Our target is a Uma2 family endonuclease from Cytophagales: MEAVVELPDYEAERGKPIPSKNHAIIQSNLLVELTLNYRGTYQFLSEISLENPRAVPDVAIFSPMPYDPLHDEVRLNQIPLGVIEIMSPSQTQDELIDKAEAYFQAGVQSYWLVNPVFRIVHILHSRDEYTNVTEGTLTDSRLNISLPLANLFQ

And here is our starting design, a minibinder of 90 residues: GKKELFEAETENLKVIYSRKAKAFKLINKDGKPSKPIRFNGFEETLKILPIEKLVSLMADYMEDELKELGVSKEDFKEALREIAEEIKAE

Here is the predicted structure of the unmutated complex.
Amino acid sequence: MEAVVELPDYEAERGKPIPSKNHAIIQSNLLVELTLNYRGTYQFLSEISLENPRAVPDVAIFSPMPYDPLHDEVRLNQIPLGVIEIMSPSQTQDELIDKAEAYFQAGVQSYWLVNPVFRIVHILHSRDEYTNVTEGTLTDSRLNISLPLANLFQ
Amino acid sequence: GKKELFEAETENLKVIYSRKAKAFKLINKDGKPSKPIRFNGFEETLKILPIEKLVSLMADYMEDELKELGVSKEDFKEALREIAEEIKAE
Repeated sequence: MEAVVELPDYEAERGKPIPSKNHAIIQSNLLVELTLNYRGTYQFLSEISLENPRAVPDVAIFSPMPYDPLHDEVRLNQIPLGVIEIMSPSQTQDELIDKAEAYFQAGVQSYWLVNPVFRIVHILHSRDEYTNVTEGTLTDSRLNISLPLANLFQ
Repeated sequence: GKKELFEAETENLKVIYSRKAKAFKLINKDGKPSKPIRFNGFEETLKILPIEKLVSLMADYMEDELKELGVSKEDFKEALREIAEEIKAE
């Protein structure tokens, strides 16, 4: 029942939040920082569809993957080592932390939650084990990844 | 349950925070309202950032909206500080 026309529910139609400008800027900066510094150690994929859990994280962190023009996959069965989610205006932090549990149950080791407004990154290794990075160097000790936090928000 | 609505008022601004909606509404001295403004992670961030840093970031984020309402960042931060302090006191 649609009594009053309001903004479209693009989230329901797309299965994920509508990316904002700042969301896209942060996602691009993440990929540059991670790939330039960790290519060969990890493969970073944006917008990859996962089978377990069934989701499309903003960035997924995998062991090295060769580019194979003869063998492509639409939805990966491989479990990523880590997942990065960037909050959009329509999402709450609680919703995204609840989502992290599904990733951990699948075997994901690290879950990063980026808050664009407050310019912080929450790094979770379980629902209740996390580090809040508010300045300086972001470090994920489980994956041995470090990067300057400020480079994400430029 | 916990308190759902929080309000703070300065000479030039009233700020209303809805915990369920996770959103703020600003009303200037002339009664002109803002659109609801969502600040994702506001209460969670209160646990990890000093209030002054948090309210300063929010005021910077709101710069254009505050300008349209004719409200200073300082009035906004003062009202936010009052709400943030009330939430932390729970």

Every structure and outcome we discuss is computed; none is measured.

Let's get our bearings at the site. The target's Phe118 is met by the binder's Thr45, from its first helix, and by Leu54, Leu57 and Met58, from its second. Next door, the target's Val117 lies against the binder's Phe39 and Tyr61. On a binder loop, Asn40 reaches the target's backbone around Pro89. Elsewhere, binder residues Lys22, Glu44, Ile48 and Leu49 touch target residues Thr92, Gln93, Asn132 and Thr134, respectively. Each mutant is made from the running best and compared with it, and we keep its mutations only if it ranks better.

We begin with I48S, which ranks worse than the starting design. Ile48, in the binder's first helix, rests against Asn132 on a target strand. With serine there, the complex cannot be modelled with confidence, so we have no new contacts to read. Plausibly, a short polar side chain cannot cover the surface that isoleucine does.

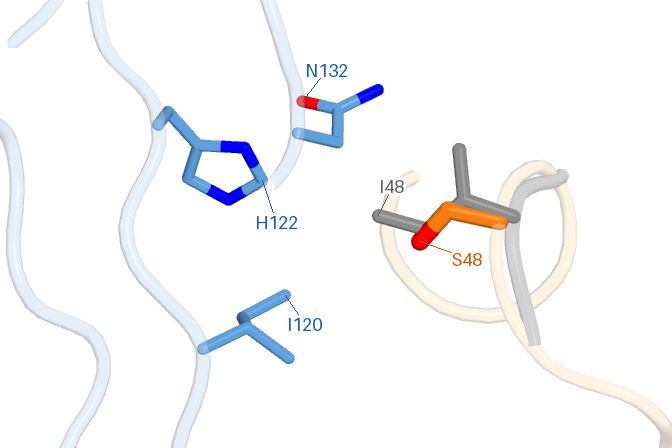
I48S laid onto the earlier design's pose, with the old side chain in gray, the new one in orange, and the target's Ile120, His122 and Asn132 in blue. Each close-up shows one of several predicted models, with close polar atoms joined by dashes; the text goes by what most predictions agree on, which may be fewer bonds.

In the second helix, L57V ranks about the same as the start. Leucine leans on the target's Phe118, and valine touches both Phe118 and Val117. Elsewhere, the binder's Phe39 picks up Phe118, while its Lys22 loses the target's Thr92 and its Asn40 loses Met87 and the hydrogen bond to Ser88. These gains and losses may simply cancel, and Leu57 stays.

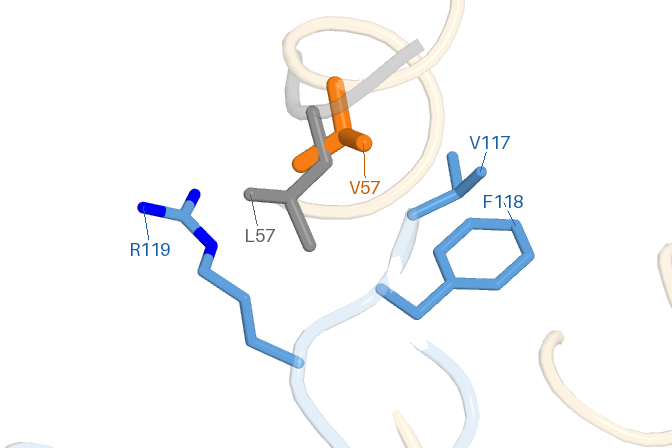
L57V beside the target's Val117, Phe118 and Arg119.

Now take N40G. This mutant ranks better and becomes the running best. The binder's Asn40 lies against the target's Met87 and hydrogen bonds to the backbone of Ser88, Pro89 and Gln91. Glycine gives all that up, keeping only the bond from its own backbone to the target's Asn115. The contacts alone don't explain the gain. Perhaps the loop benefits from backbone angles that glycine adopts easily, or asparagine's bonds do not repay the cost of shedding water.

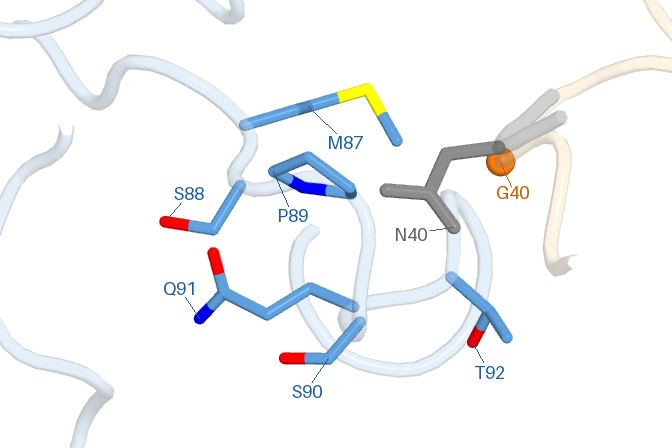
N40G along the target loop from Met87 to Thr92.

Adding L54V gives a mutant that ranks better, so we now carry N40G/L54V forward. Both leucine and valine at this position in the second helix contact the target's Phe118. With the partner unchanged, the reason isn't evident, though the shorter side chain may let the helix settle more comfortably against the ring.

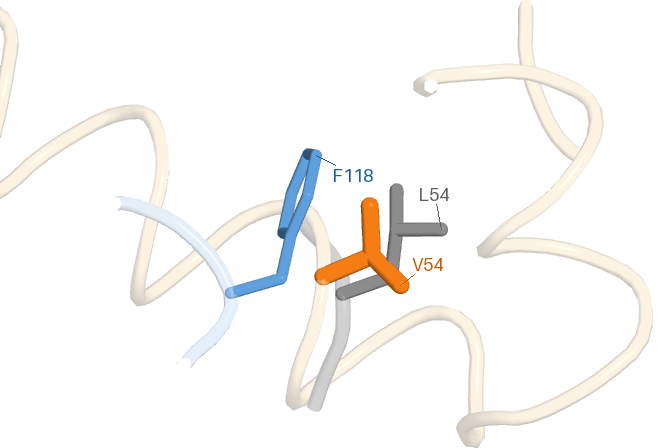
L54V next to the target's Phe118.

Back in the binder loop, R38Y/G41H leaves the ranking essentially unchanged. Tyrosine keeps arginine's contact with the target's Ser90 but loses the hydrogen bond to its backbone. Gly41 only grazes the target's Gln93, Asn115 and Phe118, whereas histidine sits against Met87 and Phe118. A gain may be offsetting a loss, or neither may matter much. We keep neither mutation.

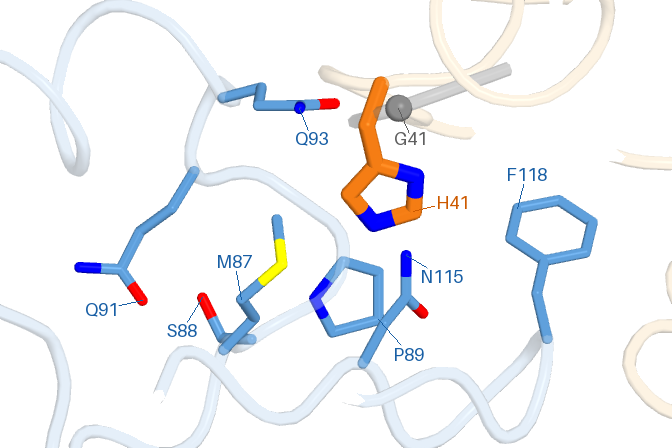
G41H among target residues including Met87, Gln93, Asn115 and Phe118.

F42S, in the first helix, ranks far worse. The binder's Phe42 hardly reaches the target's Phe118, and serine actually adds packing and a hydrogen bond with Gln93. But look at the rest of the interface. The binder's Lys22 trades the target's Thr92 for a salt bridge with Asp94, its Phe39 leaves Val117, and its Leu49 meets Phe118. The backbone of Gly40, bonded to the target's Pro89 in the running best, switches to Asn115. Such widespread shifts suggest that Phe42 supports the binder's own shape.

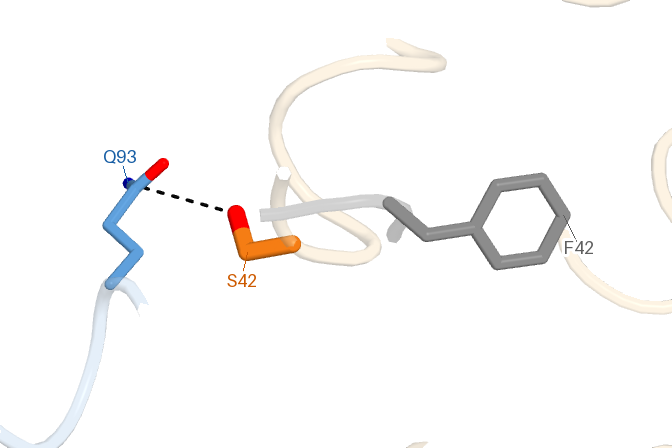
F42S near the target's Gln93, with the old binder laid onto the new pose.

With R38M/G41P, the mutant ranks far worse than the running best. Methionine stays on the target's Ser90 without arginine's hydrogen bond, and proline contacts the target's Met87 and Phe118. These are the same partners we saw with R38Y/G41H, so they can't account for the drop. Proline is the natural suspect, since it restricts the backbone and has no amide hydrogen, but this pair doesn't isolate it.

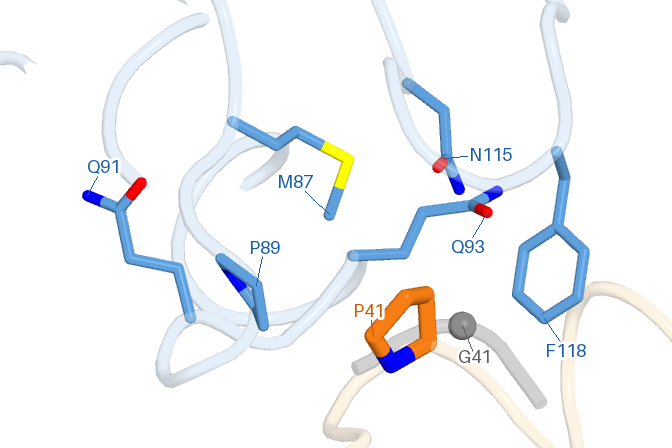
G41P with nearby target residues, including Met87, Pro89, Asn115 and Phe118.

Returning to the second helix, we find that L57K ranks far worse. Like leucine, lysine lies against the target's Phe118, and the binder's Leu49 gains contact with that ring too. However, lysine brings a positive charge close to the target's Arg119. Since uncharged valine is tolerated here, the likely costs are repulsion and a charge placed in a hydrophobic patch.

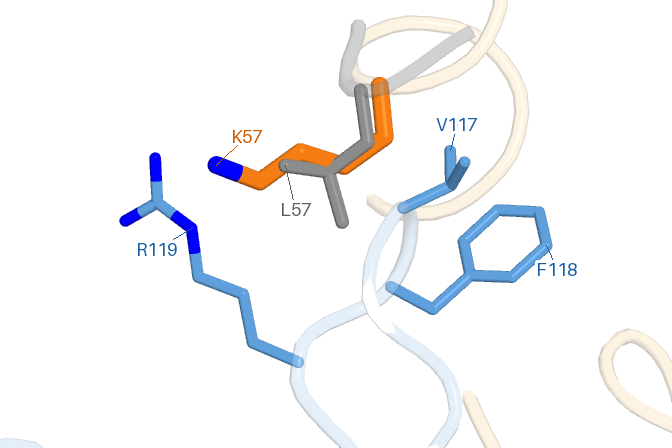
L57K facing the target's Val117, Phe118 and Arg119.

What about K22N, on the binder's third strand? It ranks about level with the running best. Lysine rests on the target's Thr92, which asparagine only brushes, while the binder's Phe39 and Leu49 gain contacts with the target's Pro89 and Phe118, respectively. The Thr92 contact seems either minor or easily compensated. Lys22 remains.

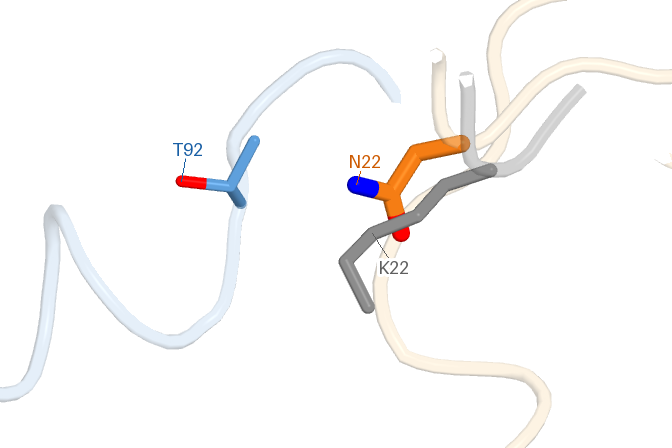
K22N alongside the target's Thr92.

Next comes Y61L, which ranks far worse. From the binder's second helix, Tyr61 spans the target's Pro89 and Val117, and the leucine mutant yields no reliable placement on the target. Aromatic rings often stack well against proline, so a reasonable inference is that leucine lacks the flat face and reach this spot calls for.

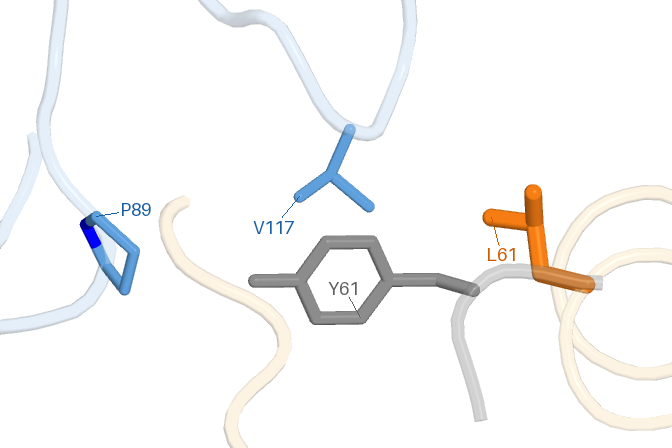
Y61L with the target's Pro89 and Val117.

The combination L57F/Y61L also ranks far worse. In the running best, Leu57 covers the target's Phe118 and Tyr61 its Pro89 and Val117; in the mutant, the arrangement is too uncertain to describe. Phenylalanine evidently doesn't rescue Y61L, but we can't tell what it would do alone.

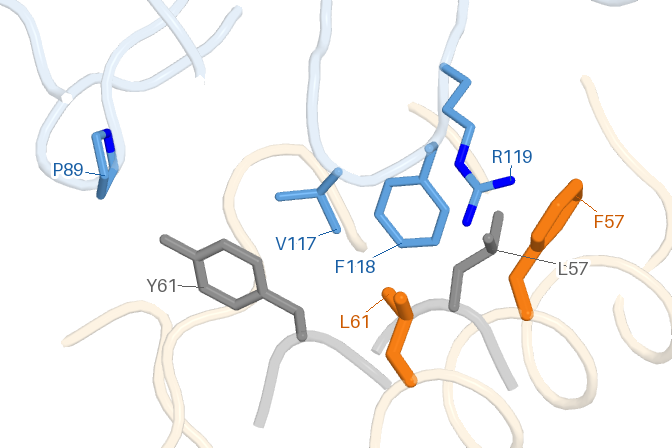
L57F/Y61L with the target's Pro89, Val117, Phe118 and Arg119.

Between the binder's first two helices, L49S ranks far worse. Leu49 lies across the target's Ile120 and Thr134, and with serine we get no trustworthy model of the complex. Much as at neighbouring position 48, this end of the site appears to need a sizeable hydrophobic side chain.

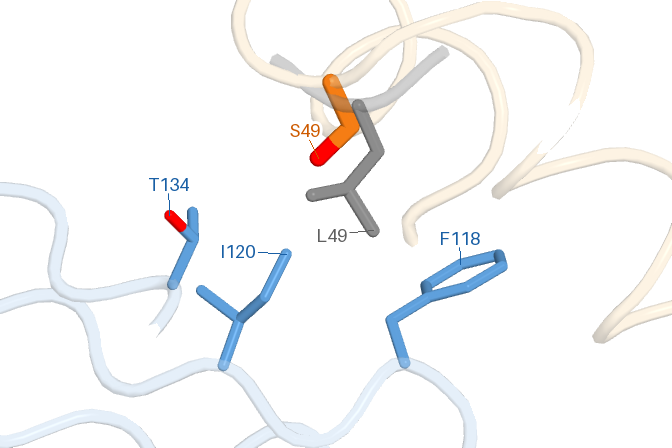
L49S near the target's Phe118, Ile120 and Thr134.

Now consider G41S. It ranks better, making N40G/G41S/L54V the running best. Where glycine merely skims the target's Gln93, Asn115 and Phe118, serine forms a hydrogen bond to Asn115. This mutation comes alone, so the gain belongs to it. The new bond is the likeliest reason, as a small hydroxyl is a good partner for an asparagine amide.

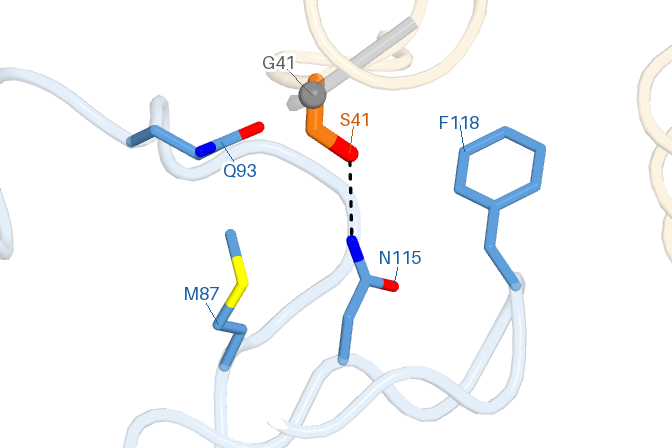
G41S amid the target's Met87, Gln93, Asn115 and Phe118.

Against this running best, Y61V ranks worse. Valine keeps tyrosine's contact with the target's Val117 but loses Pro89, which supports the idea that the ring is useful for covering both. The penalty is milder than with the larger leucine, albeit in a different background, so size alone is unlikely to be the whole story. We keep Tyr61.

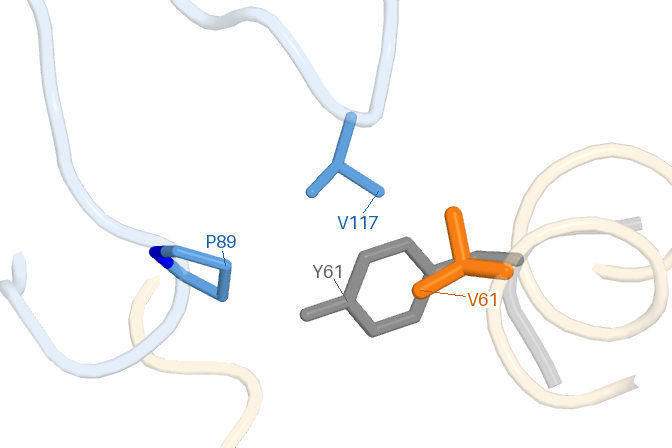
Y61V opposite the target's Pro89 and Val117.

R38K makes no real difference to the ranking. In the current running best, the binder's Arg38 touches the target's Ser90 without the hydrogen bond we saw earlier, and lysine does the same. One long, positively charged side chain seems to stand in for the other.

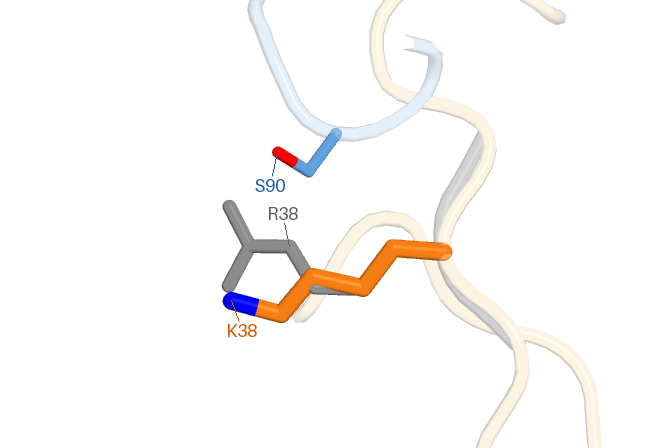
R38K beside the target's Ser90.

At the same loop position, R38S ranks about the same as well. Even serine preserves the contact with the target's Ser90, which suggests that neither length nor charge matters much here. Arg38 stays in place.

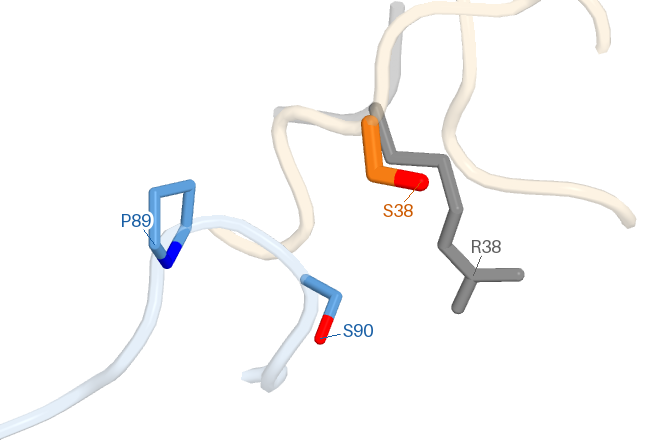
R38S next to the target's Pro89 and Ser90.

Staying in that loop, F39L/S41L ranks better, and we keep both mutations. Phe39 is by now only glancing off the target's Pro89 and Val117, whereas Leu39 sits against Val117. Leu41 gives up serine's hydrogen bond to the target's Asn115 and nestles among Met87, Gln93 and Leu96. The binder's Leu57 also gains contact with the target's Arg119. Added nonpolar packing probably outweighs the lost bond, though we can't divide the credit between the mutations.

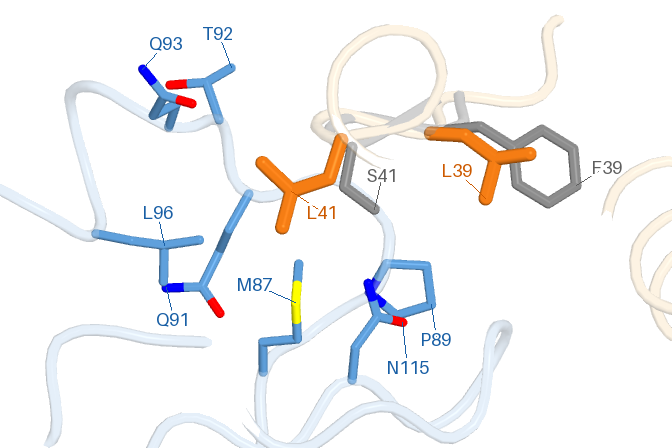
F39L/S41L among target residues including Met87, Pro89, Gln93, Leu96 and Asn115.

That gives us the best design of the series: GKKELFEAETENLKVIYSRKAKAFKLINKDGKPSKPIRLGLFEETLKILPIEKVVSLMADYMEDELKELGVSKEDFKEALREIAEEIKAE

It differs from the start by F39L/N40G/G41L/L54V, it ranks far better, and its interface is predicted with confidence.

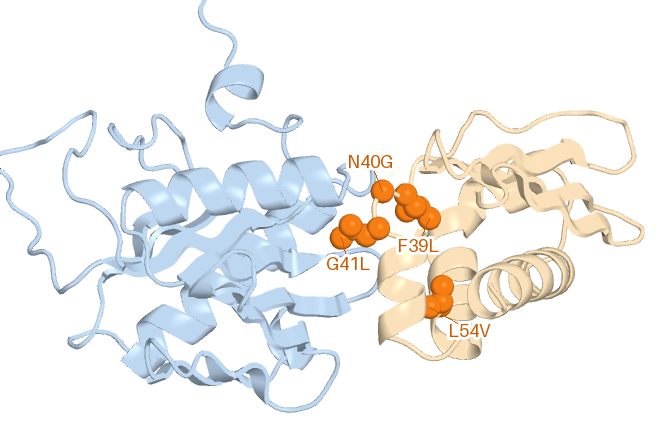
The whole final complex, with the target in pale blue, the binder in pale orange, and the side chains that differ from the start as orange spheres.

So what does this target want from a binder? The predictions favor hydrophobic cover for its Val117 and Phe118. The binder's Thr45, Val54, Leu57 and Met58 surround Phe118, with valine preferred to leucine at 54 and either acceptable at 57. At binder position 61, they favor tyrosine, whose ring spans the target's Pro89 and Val117. Along the target's Ile120, Asn132 and Thr134, they favor substantial aliphatic side chains, the binder's Ile48 and Leu49.

In the binder loop, the preferred arrangement is glycine at 40, bonded backbone to backbone with the target's Pro89, between leucines at 39 and 41. Those leucines, tested only together, reach the target's Val117 and its Met87, Gln93 and Leu96 patch. Serine at 41 is another way to improve on glycine. Binder positions 22 and 38 look permissive, while Glu44, Thr45 and Met58 make contacts but are never varied, so their preferences remain open.

As for what to avoid, the predictions disfavor a positive charge at binder position 57 beside the target's Arg119, leucine or valine in place of Tyr61, serine at 48 or 49, and probably proline at 41. They also strongly favor keeping the binder's Phe42 over serine, even though its ring scarcely meets the target.